Substitutions in a minibinder against RimM

The target is ribosome maturation factor RimM from Prosthecochloris aestuarii, a protein that helps assemble the small ribosomal subunit. The site is a broad surface, mostly strands and loops, where hydrophobic patches lie among acidic side chains.

Target sequence: MNKLLYLAGRILKPKGLKGELKVLPETDFPESFLQRKLLLVGATEQSAVERRVAGATLQNGFVLLRFYGIDSREDAESIVGERIYITEDDLIPLPPDTAYIHDLVGLRVLDEDCREIGVIRDVLKLPAHEVYEIAAGDKIVLVPAIEEFVVETDLEKGEMTIRRFDEFL

The starting binder has 76 residues, with an extended segment followed by three helices: MSRRRRRDDDDDLYVVDLFRPADEEDLEGLLVFIRAVQNGISISEDEFRALIAGFPEAEQRARLREFRRRFGARRR

Predicted structure:
Amino acid sequence: MNKLLYLAGRILKPKGLKGELKVLPETDFPESFLQRKLLLVGATEQSAVERRVAGATLQNGFVLLRFYGIDSREDAESIVGERIYITEDDLIPLPPDTAYIHDLVGLRVLDEDCREIGVIRDVLKLPAHEVYEIAAGDKIVLVPAIEEFVVETDLEKGEMTIRRFDEFL
Amino acid sequence: MSRRRRRDDDDDLYVVDLFRPADEEDLEGLLVFIRAVQNGISISEDEFRALIAGFPEAEQRARLREFRRRFGARRR
């Protein structure tokens, strides 16, 4: 039941001589690493195993992470390039006006007359704006994720209403 | 709620603000970028770096990796 795994980070390289690891977080909540006692680590989701966290700190947008049993640079090198996953049970609850990207992909896209015009295929994250990548028939259409164009997002119904869609065709 | 899992998606734990107003200056540049990508126009890595320069260094690195995967050298 808790088989859905989400990529939370990537192990980039050893830091120092005592088993510390420089980790690239893949989340808007890198501080969540500071409170976790267990993480799933592996080259793939299928090979991921539980590892006990001995320590974690934030450093310049990276996580400096240490696991029990990884006590030297040589130990650390053995898991360089591996990925860090969390389960669905580890997801942080969000405020009502935000959504995880993984919950937005697959939403049906409607116009203001409730006609289905496409499906969210992906979300592109850019500095000032996110962009919805929408599969609309044979076309892929990009729409900025802002209230000028996005009227409503209803995660319970699985729907997103977009106005002025024709301007992006 | 239907399960809509994307493949190996590296940005699953990133969030979107559902009620974001436009910043007019940023919007114009964003629309130019969108039109270029939709028309299959190659965007250089340097141009993309300029677009993401406002993110923290770790996020810039993640976004650049995603760009290379989706739009990068295979279109040269």

All structures and binding outcomes here are computed predictions, not laboratory measurements. Each variant is made from the best design so far and compared with it.

Q: Binder Met1 has no steady target contact, while Arg70, in helix 3, rests on target Leu124 and forms salt bridges with Asp122 and Glu133. Is the M1R, R70I variant an improvement or a regression?

A: A predicted regression, with no reliable placement on the target. Isoleucine cannot pair with those acids, a plausible cost, though the two substitutions are not tested apart.

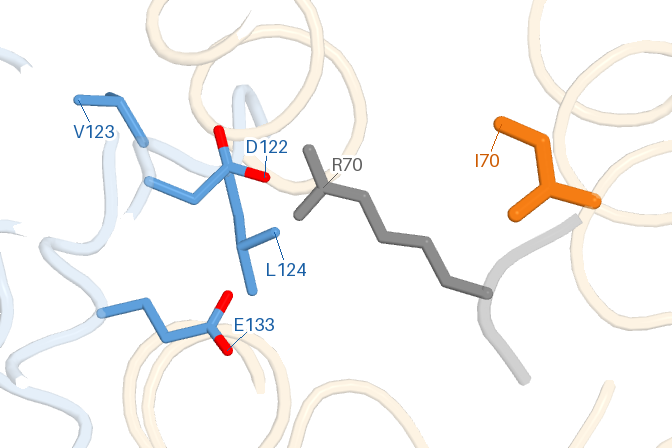
R70I overlaid on the earlier pose, with the old side chain gray, the new one orange, and target Asp122, Leu124 and Glu133 blue. Dashes in these pictures mark polar contacts in a single prediction; the description keeps to bonds found in a majority of the models.

Q: In the binder's loops, Leu13 lies against target Tyr6, Ala8, Thr27 and Ile86, and Leu18 against Asp97 through Ala99 and Thr153. In helix 3, Glu57 touches target Phe62 and Arg65 pairs with target Glu26. What would you anticipate from L13G, L18V, E57T and R65K?

A: A decline in predicted binding. The complex is uncertain, and with every changed side chain shortened, no single loss can be blamed.

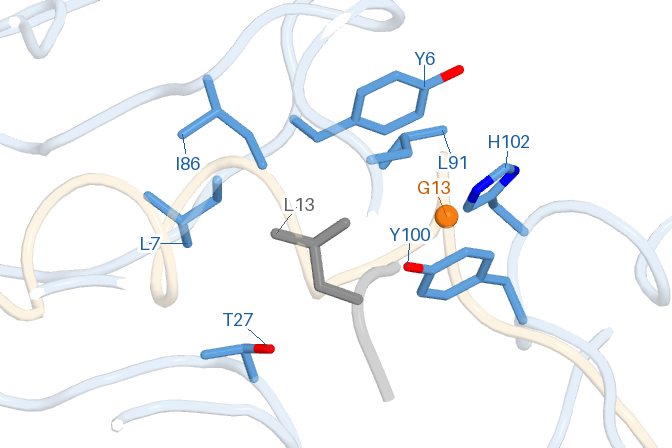
L13G overlaid on the earlier pose, near target Tyr6, Thr27 and Ile86.

Q: Binder Ala22, in a loop, grazes target Ile146 and Glu148, and Ile34, in helix 1, sits on target Val131, Leu142 and Pro144. Do A22G and I34V weaken or strengthen binding?

A: They are predicted to weaken it, and no dependable pose emerges. Valine may underfill the hydrophobic patch, or glycine may loosen the loop.

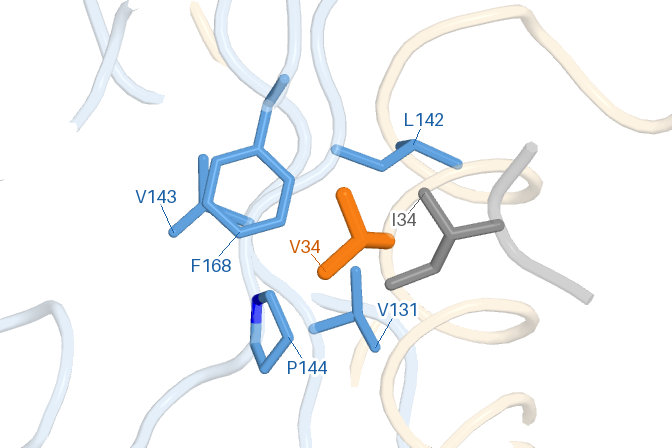
I34V overlaid on the earlier pose, near target Val131, Leu142 and Pro144.

Q: Binder Asp9 lies near target Asp122, Asp12 touches target Tyr6 and His102, and Leu13 fills the patch by target Ile86. Val16, in the binder's strand, pairs backbones with target Ala99 and touches Leu104 and Glu130. Should D9N, D12H, L13F and V16F go into affinity maturation?

A: No; together they seem to undermine modelled binding. The phenylalanines may be too bulky, but there is no trustworthy structure to confirm it.

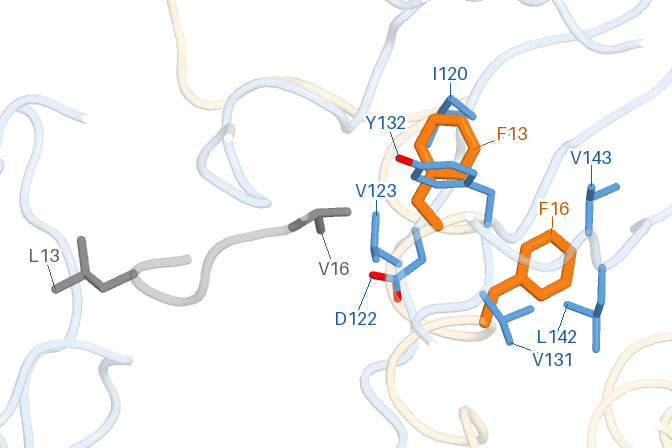
L13F and V16F overlaid on the earlier pose, with target Asp122, Val131 and Tyr132.

Q: Binder Phe55, in a loop, covers target Leu126 and Pro127, and Ala58, in helix 3, meets target Gly61 and Phe62. What happens with F55M and A58V, plus V16S in the strand and R70A at the salt bridges?

A: Predicted binding deteriorates, and the binder's position is unresolved. Losing both hydrophobic surface and charge pairing could account for it.

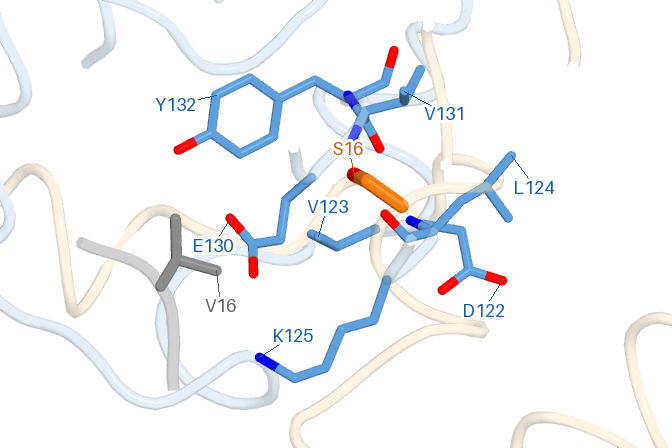
V16S overlaid on the earlier pose, with target Lys125, Glu130 and Tyr132.

Q: Binder Arg20, in a loop, touches target Ile146 and hydrogen bonds to the backbones of Ala128 and Glu147. Phe71, in helix 3, leans on target Leu124. Is the R20F, F71D variant an improvement or a regression?

A: A computed regression, without a convincing complex. A phenylalanine side chain cannot donate arginine's hydrogen bonds, and aspartate is a poor partner for leucine, so either may contribute.

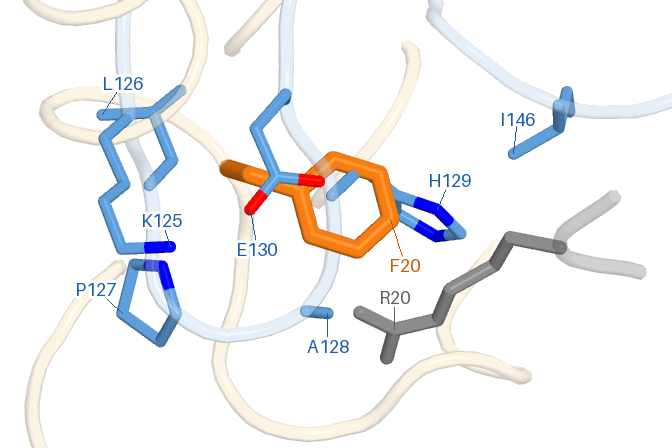
R20F overlaid on the earlier pose, near target Ala128, His129 and Ile146.

Q: Binder Ile52, in helix 2, touches target Pro127. If you paired I52W with the same R20F, what would you anticipate?

A: A predicted decline, again with no settled pose. Suspicion falls on the shared R20F, although it is never tested alone.

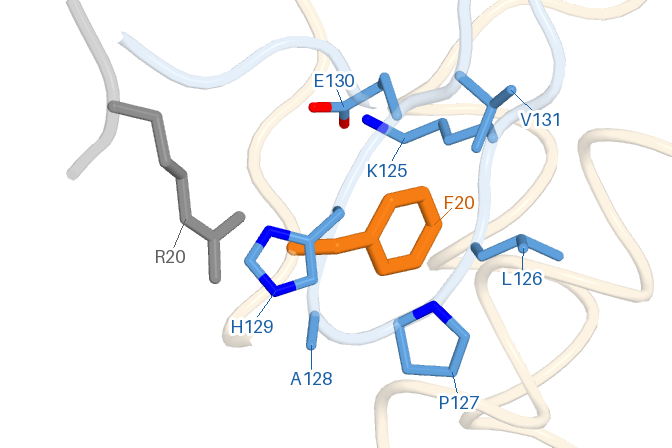
R20F overlaid on the earlier pose, near target Pro127, Ala128 and His129.

Q: Binder Ala62, in helix 3, only brushes target Glu26. Does A62L, with I52K beside target Pro127, weaken or strengthen binding?

A: Neither; predicted binding is steady, and the pair is not kept. Lys52 still touches target Pro127, perhaps through its hydrocarbon stem, while Leu62 finds no lasting partner. Binder Leu31, Phe55 and Ala58 lose contact with target Pro144, Pro127 and Gly61, respectively.

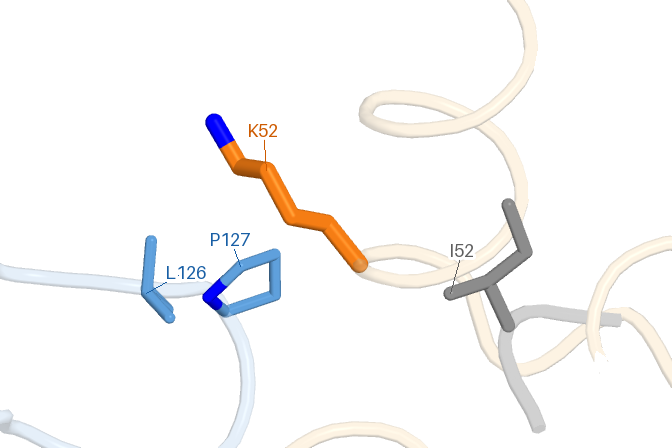
I52K near target Leu126 and Pro127, with the old binder overlaid on the new pose.

Q: Binder Met1, Arg4 and Arg6 have no stable partners. Val15, in the strand, nestles among target Asp28, Phe29, Leu94, Ala99 and Tyr100. Should M1W, R4W, R6N and V15E go forward?

A: No; they appear to undermine predicted binding, leaving no credible pose. V15E is the likeliest cause, since it would put a negative charge in a largely hydrophobic pocket beside an aspartate, but it is not isolated.

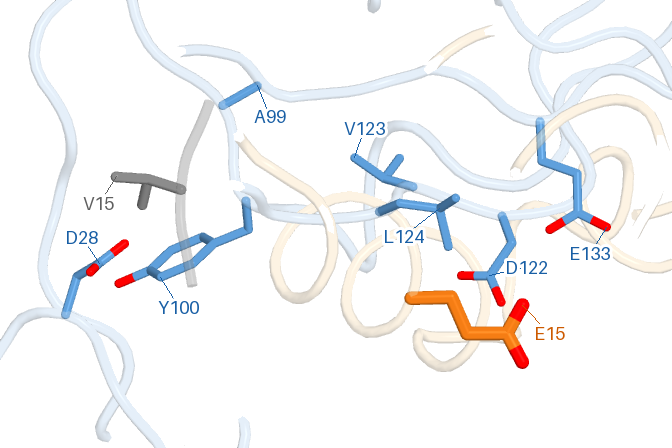
V15E overlaid on the earlier pose, near target Asp28, Ala99 and Tyr100.

Q: Binder Asp12 and Leu13 both touch target Tyr6, and the Leu13 backbone hydrogen bonds to target Thr27 and Asp28. What happens when the binder carries D12Q and L13G?

A: Modelled binding stays about level, so the starting design stands. Gln12 now touches target Glu26. Gly13 gives up leucine's packing but keeps its hydrogen bonds and adds one to the Glu26 backbone. Binder Asp11 gains a backbone bond to target Leu7, while binder Arg65 loses its salt bridge. Backbone pairing may compensate for the missing side chain.

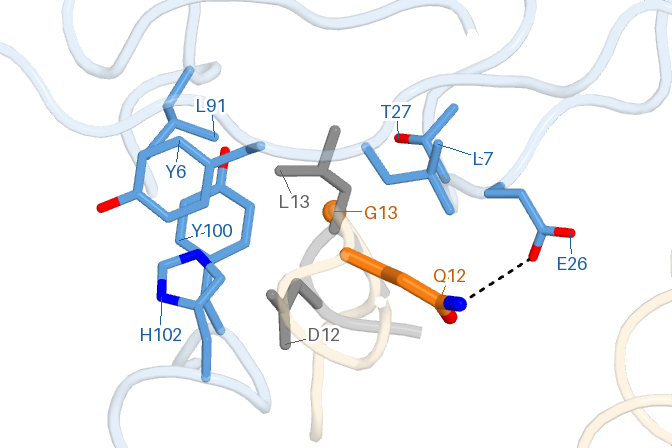
L13G and D12Q near target Tyr6, Leu7, Glu26 and Thr27.

Q: Binder Val16 touches target Leu104 and Glu130, and Phe55 covers target Leu126 and Pro127. Is the V16M, F55M variant an improvement or a regression?

A: A predicted regression, with no reliable contacts to inspect. Both positions stay hydrophobic, so shape may matter; branched valine, for instance, suits a strand especially well.

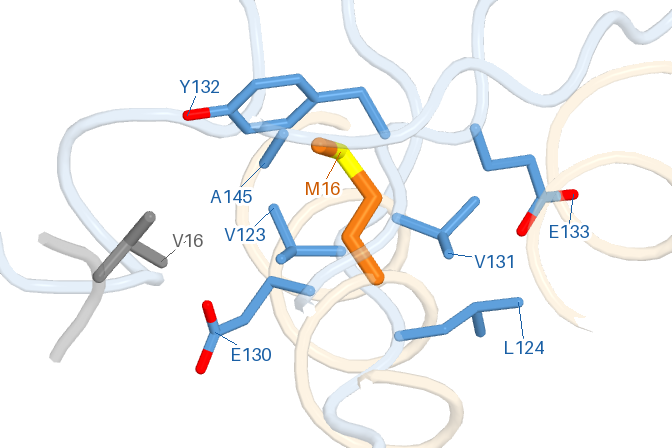
V16M overlaid on the earlier pose, with target Glu130, Val131 and Tyr132.

Q: Binder Asp12, Arg20, Ile34 and Phe55 meet the target around His102, Ile146, Leu142 and Leu126, respectively. What would you anticipate from D12R, R20W, I34N and F55I?

A: A decline in computed binding, and an uncertain complex. Polar asparagine on a hydrophobic patch is one plausible cause, and the loss of Arg20 is another.

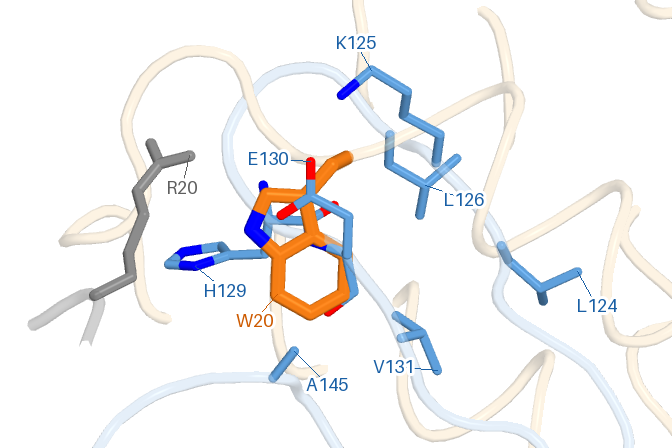
R20W overlaid on the earlier pose, with target Leu126, His129 and Glu130.

Q: Binder Arg5 makes no persistent contact, whereas Leu30, in helix 1, fits against target His129 and Pro144. Do R5Y and L30F weaken or strengthen binding?

A: They are expected to weaken it. No clear pose results, so it is only an inference that the larger, rigid ring at position 30 crowds the target.

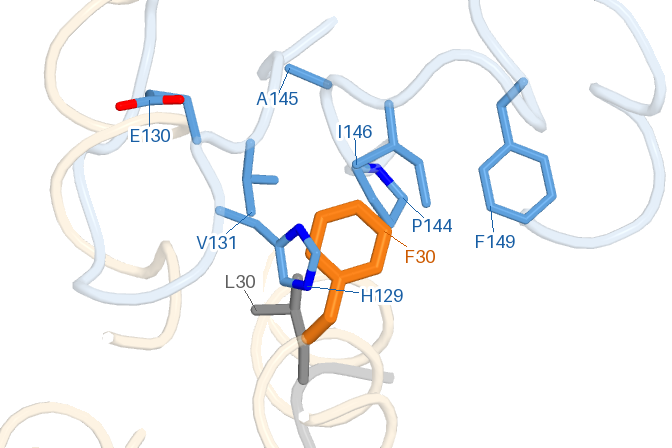
L30F overlaid on the earlier pose, near target His129, Pro144 and Ile146.

Q: Binder Tyr14 lies along target Glu26 through Asp28, Ile101 and Lys125, and Val16 on target Leu104. Binder Arg20 and Leu27, the latter in helix 1, share target Ile146. Should Y14W, V16W, R20V and L27E go into affinity maturation?

A: No; they seem to undermine predicted binding, and the binder cannot be placed with confidence. Bulk around the strand, a charge against isoleucine and the missing arginine could each be responsible.

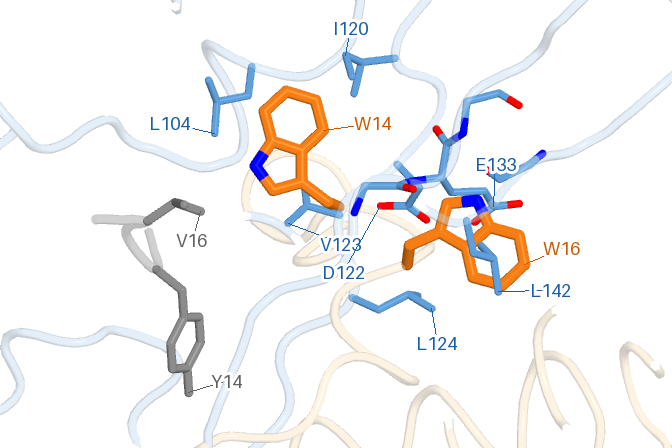
V16W and Y14W overlaid on the earlier pose, with target Leu104, Val123 and Tyr132.

Q: In the loop before helix 1, binder Phe19 rests on target Asp97, and Asp23 skims target His129. What happens with F19G and D23T?

A: Predicted binding improves, and this becomes the best design so far. Gly19 only grazes target Asp97 and Glu147, and Thr23 has no steady partner. The gains lie nearby: binder Arg20 touches target His129, binder Asp26 hydrogen bonds to that histidine, and binder Ala22 meets target Ile146. Binder Asp26, Leu27 and Leu31 lose their packing with target Ala128, Ile146 and Pro144, respectively. Removing a greasy ring and a negative charge near an acidic surface may let the loop settle better, though neither substitution can claim the credit alone.

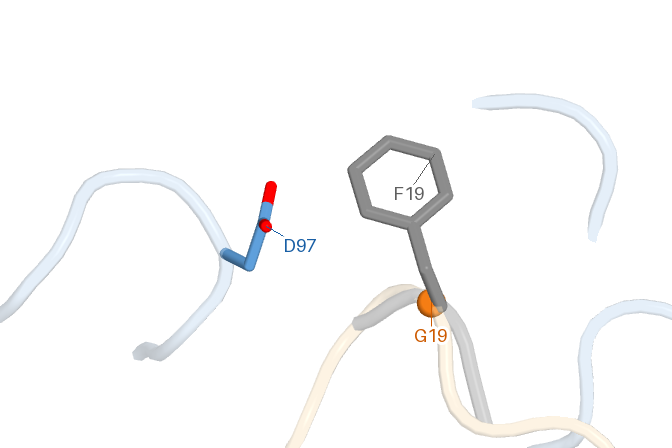
F19G beside target Asp97.

Q: Binder Asp10 touches target Leu7 and forms a salt bridge with Arg10. Binder Gly19 grazes target Asp97, Pro21 rests on target Glu147, and Asp26 bonds to target His129. Is adding D10E, G19N, P21H and D26Q an improvement or a regression?

A: A large predicted improvement, and all are kept. Glu10 preserves the old contacts, Asn19 hydrogen bonds to target Asp97, His21 hydrogen bonds to target Glu148, and Gln26 loses steady contact. The pose shifts: the binder's Ala22 backbone also bonds to target Glu148, Arg3 reaches target Val105, and Leu30 meets target Ala128. Binder Asp11 escapes the like charge of target Asp122, while Val16 leaves target Glu130 and Arg20 loses its bond to target Ala128. Offering hydrogen bond donors to the target's acids is a likely benefit, but it cannot be separated from the other changes.

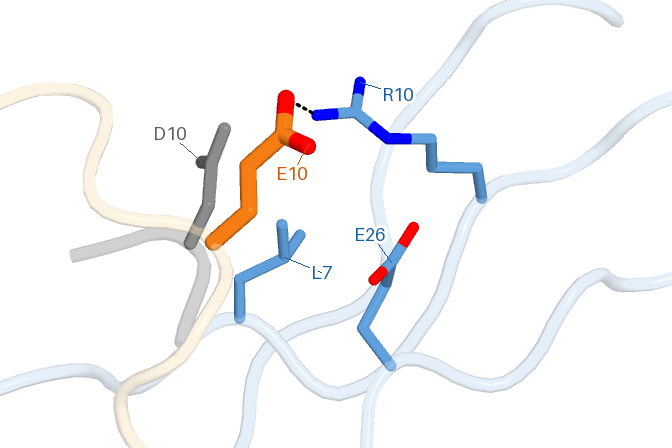
D10E near target Leu7, Arg10 and Glu26.

The best design overall carries D10E, F19N, P21H, D23T and D26Q, and is predicted to bind far better than the start, with a confidently modelled interface.

Its sequence is: MSRRRRRDDEDDLYVVDLNRHATEEQLEGLLVFIRAVQNGISISEDEFRALIAGFPEAEQRARLREFRRRFGARRR

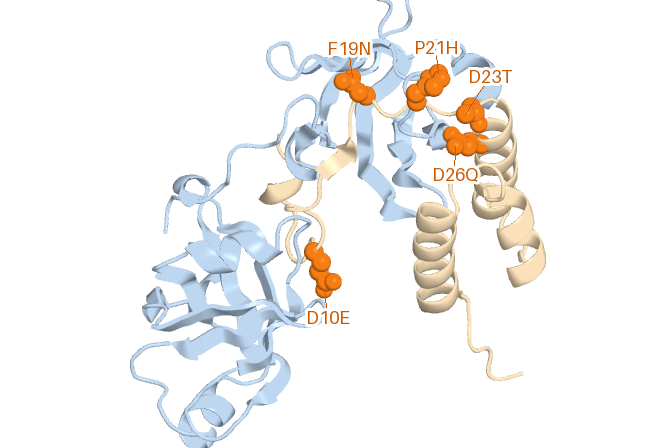
The whole final complex, with the target pale blue, the binder pale orange and the side chains that differ from the start as orange spheres.

What, then, does this target want? The predictions favor an extended binder segment, Leu13 through Leu18, that pairs backbones with target Asp28, Ile101, Ala99 and Asp97. They favor keeping Tyr14, compact valines at 15 and 16, and an acid at 10 facing target Arg10. In the following loop they favor polar side chains: Asn19 and His21 toward target Asp97 and Glu148, with Arg20 against His129 and Ile146.

Helix 1 supplies an aliphatic face, with Leu27, Leu30, Leu31 and Ile34 covering the target around His129, Leu142, Pro144 and Phe149. Binder Phe33, Phe48, Phe67 and Phe71 gather around target Pro127, while binder Arg63 and Arg70 hydrogen bond to the nearby target backbone.

Binder positions 12, 13, 52 and 62 tolerate some change, without predicted gain. The predictions argue against charge at 15, replacing Val16 or Arg20, more bulk at 30, and a smaller or polar residue at 34, although each of these cautions comes from substitutions made in combination.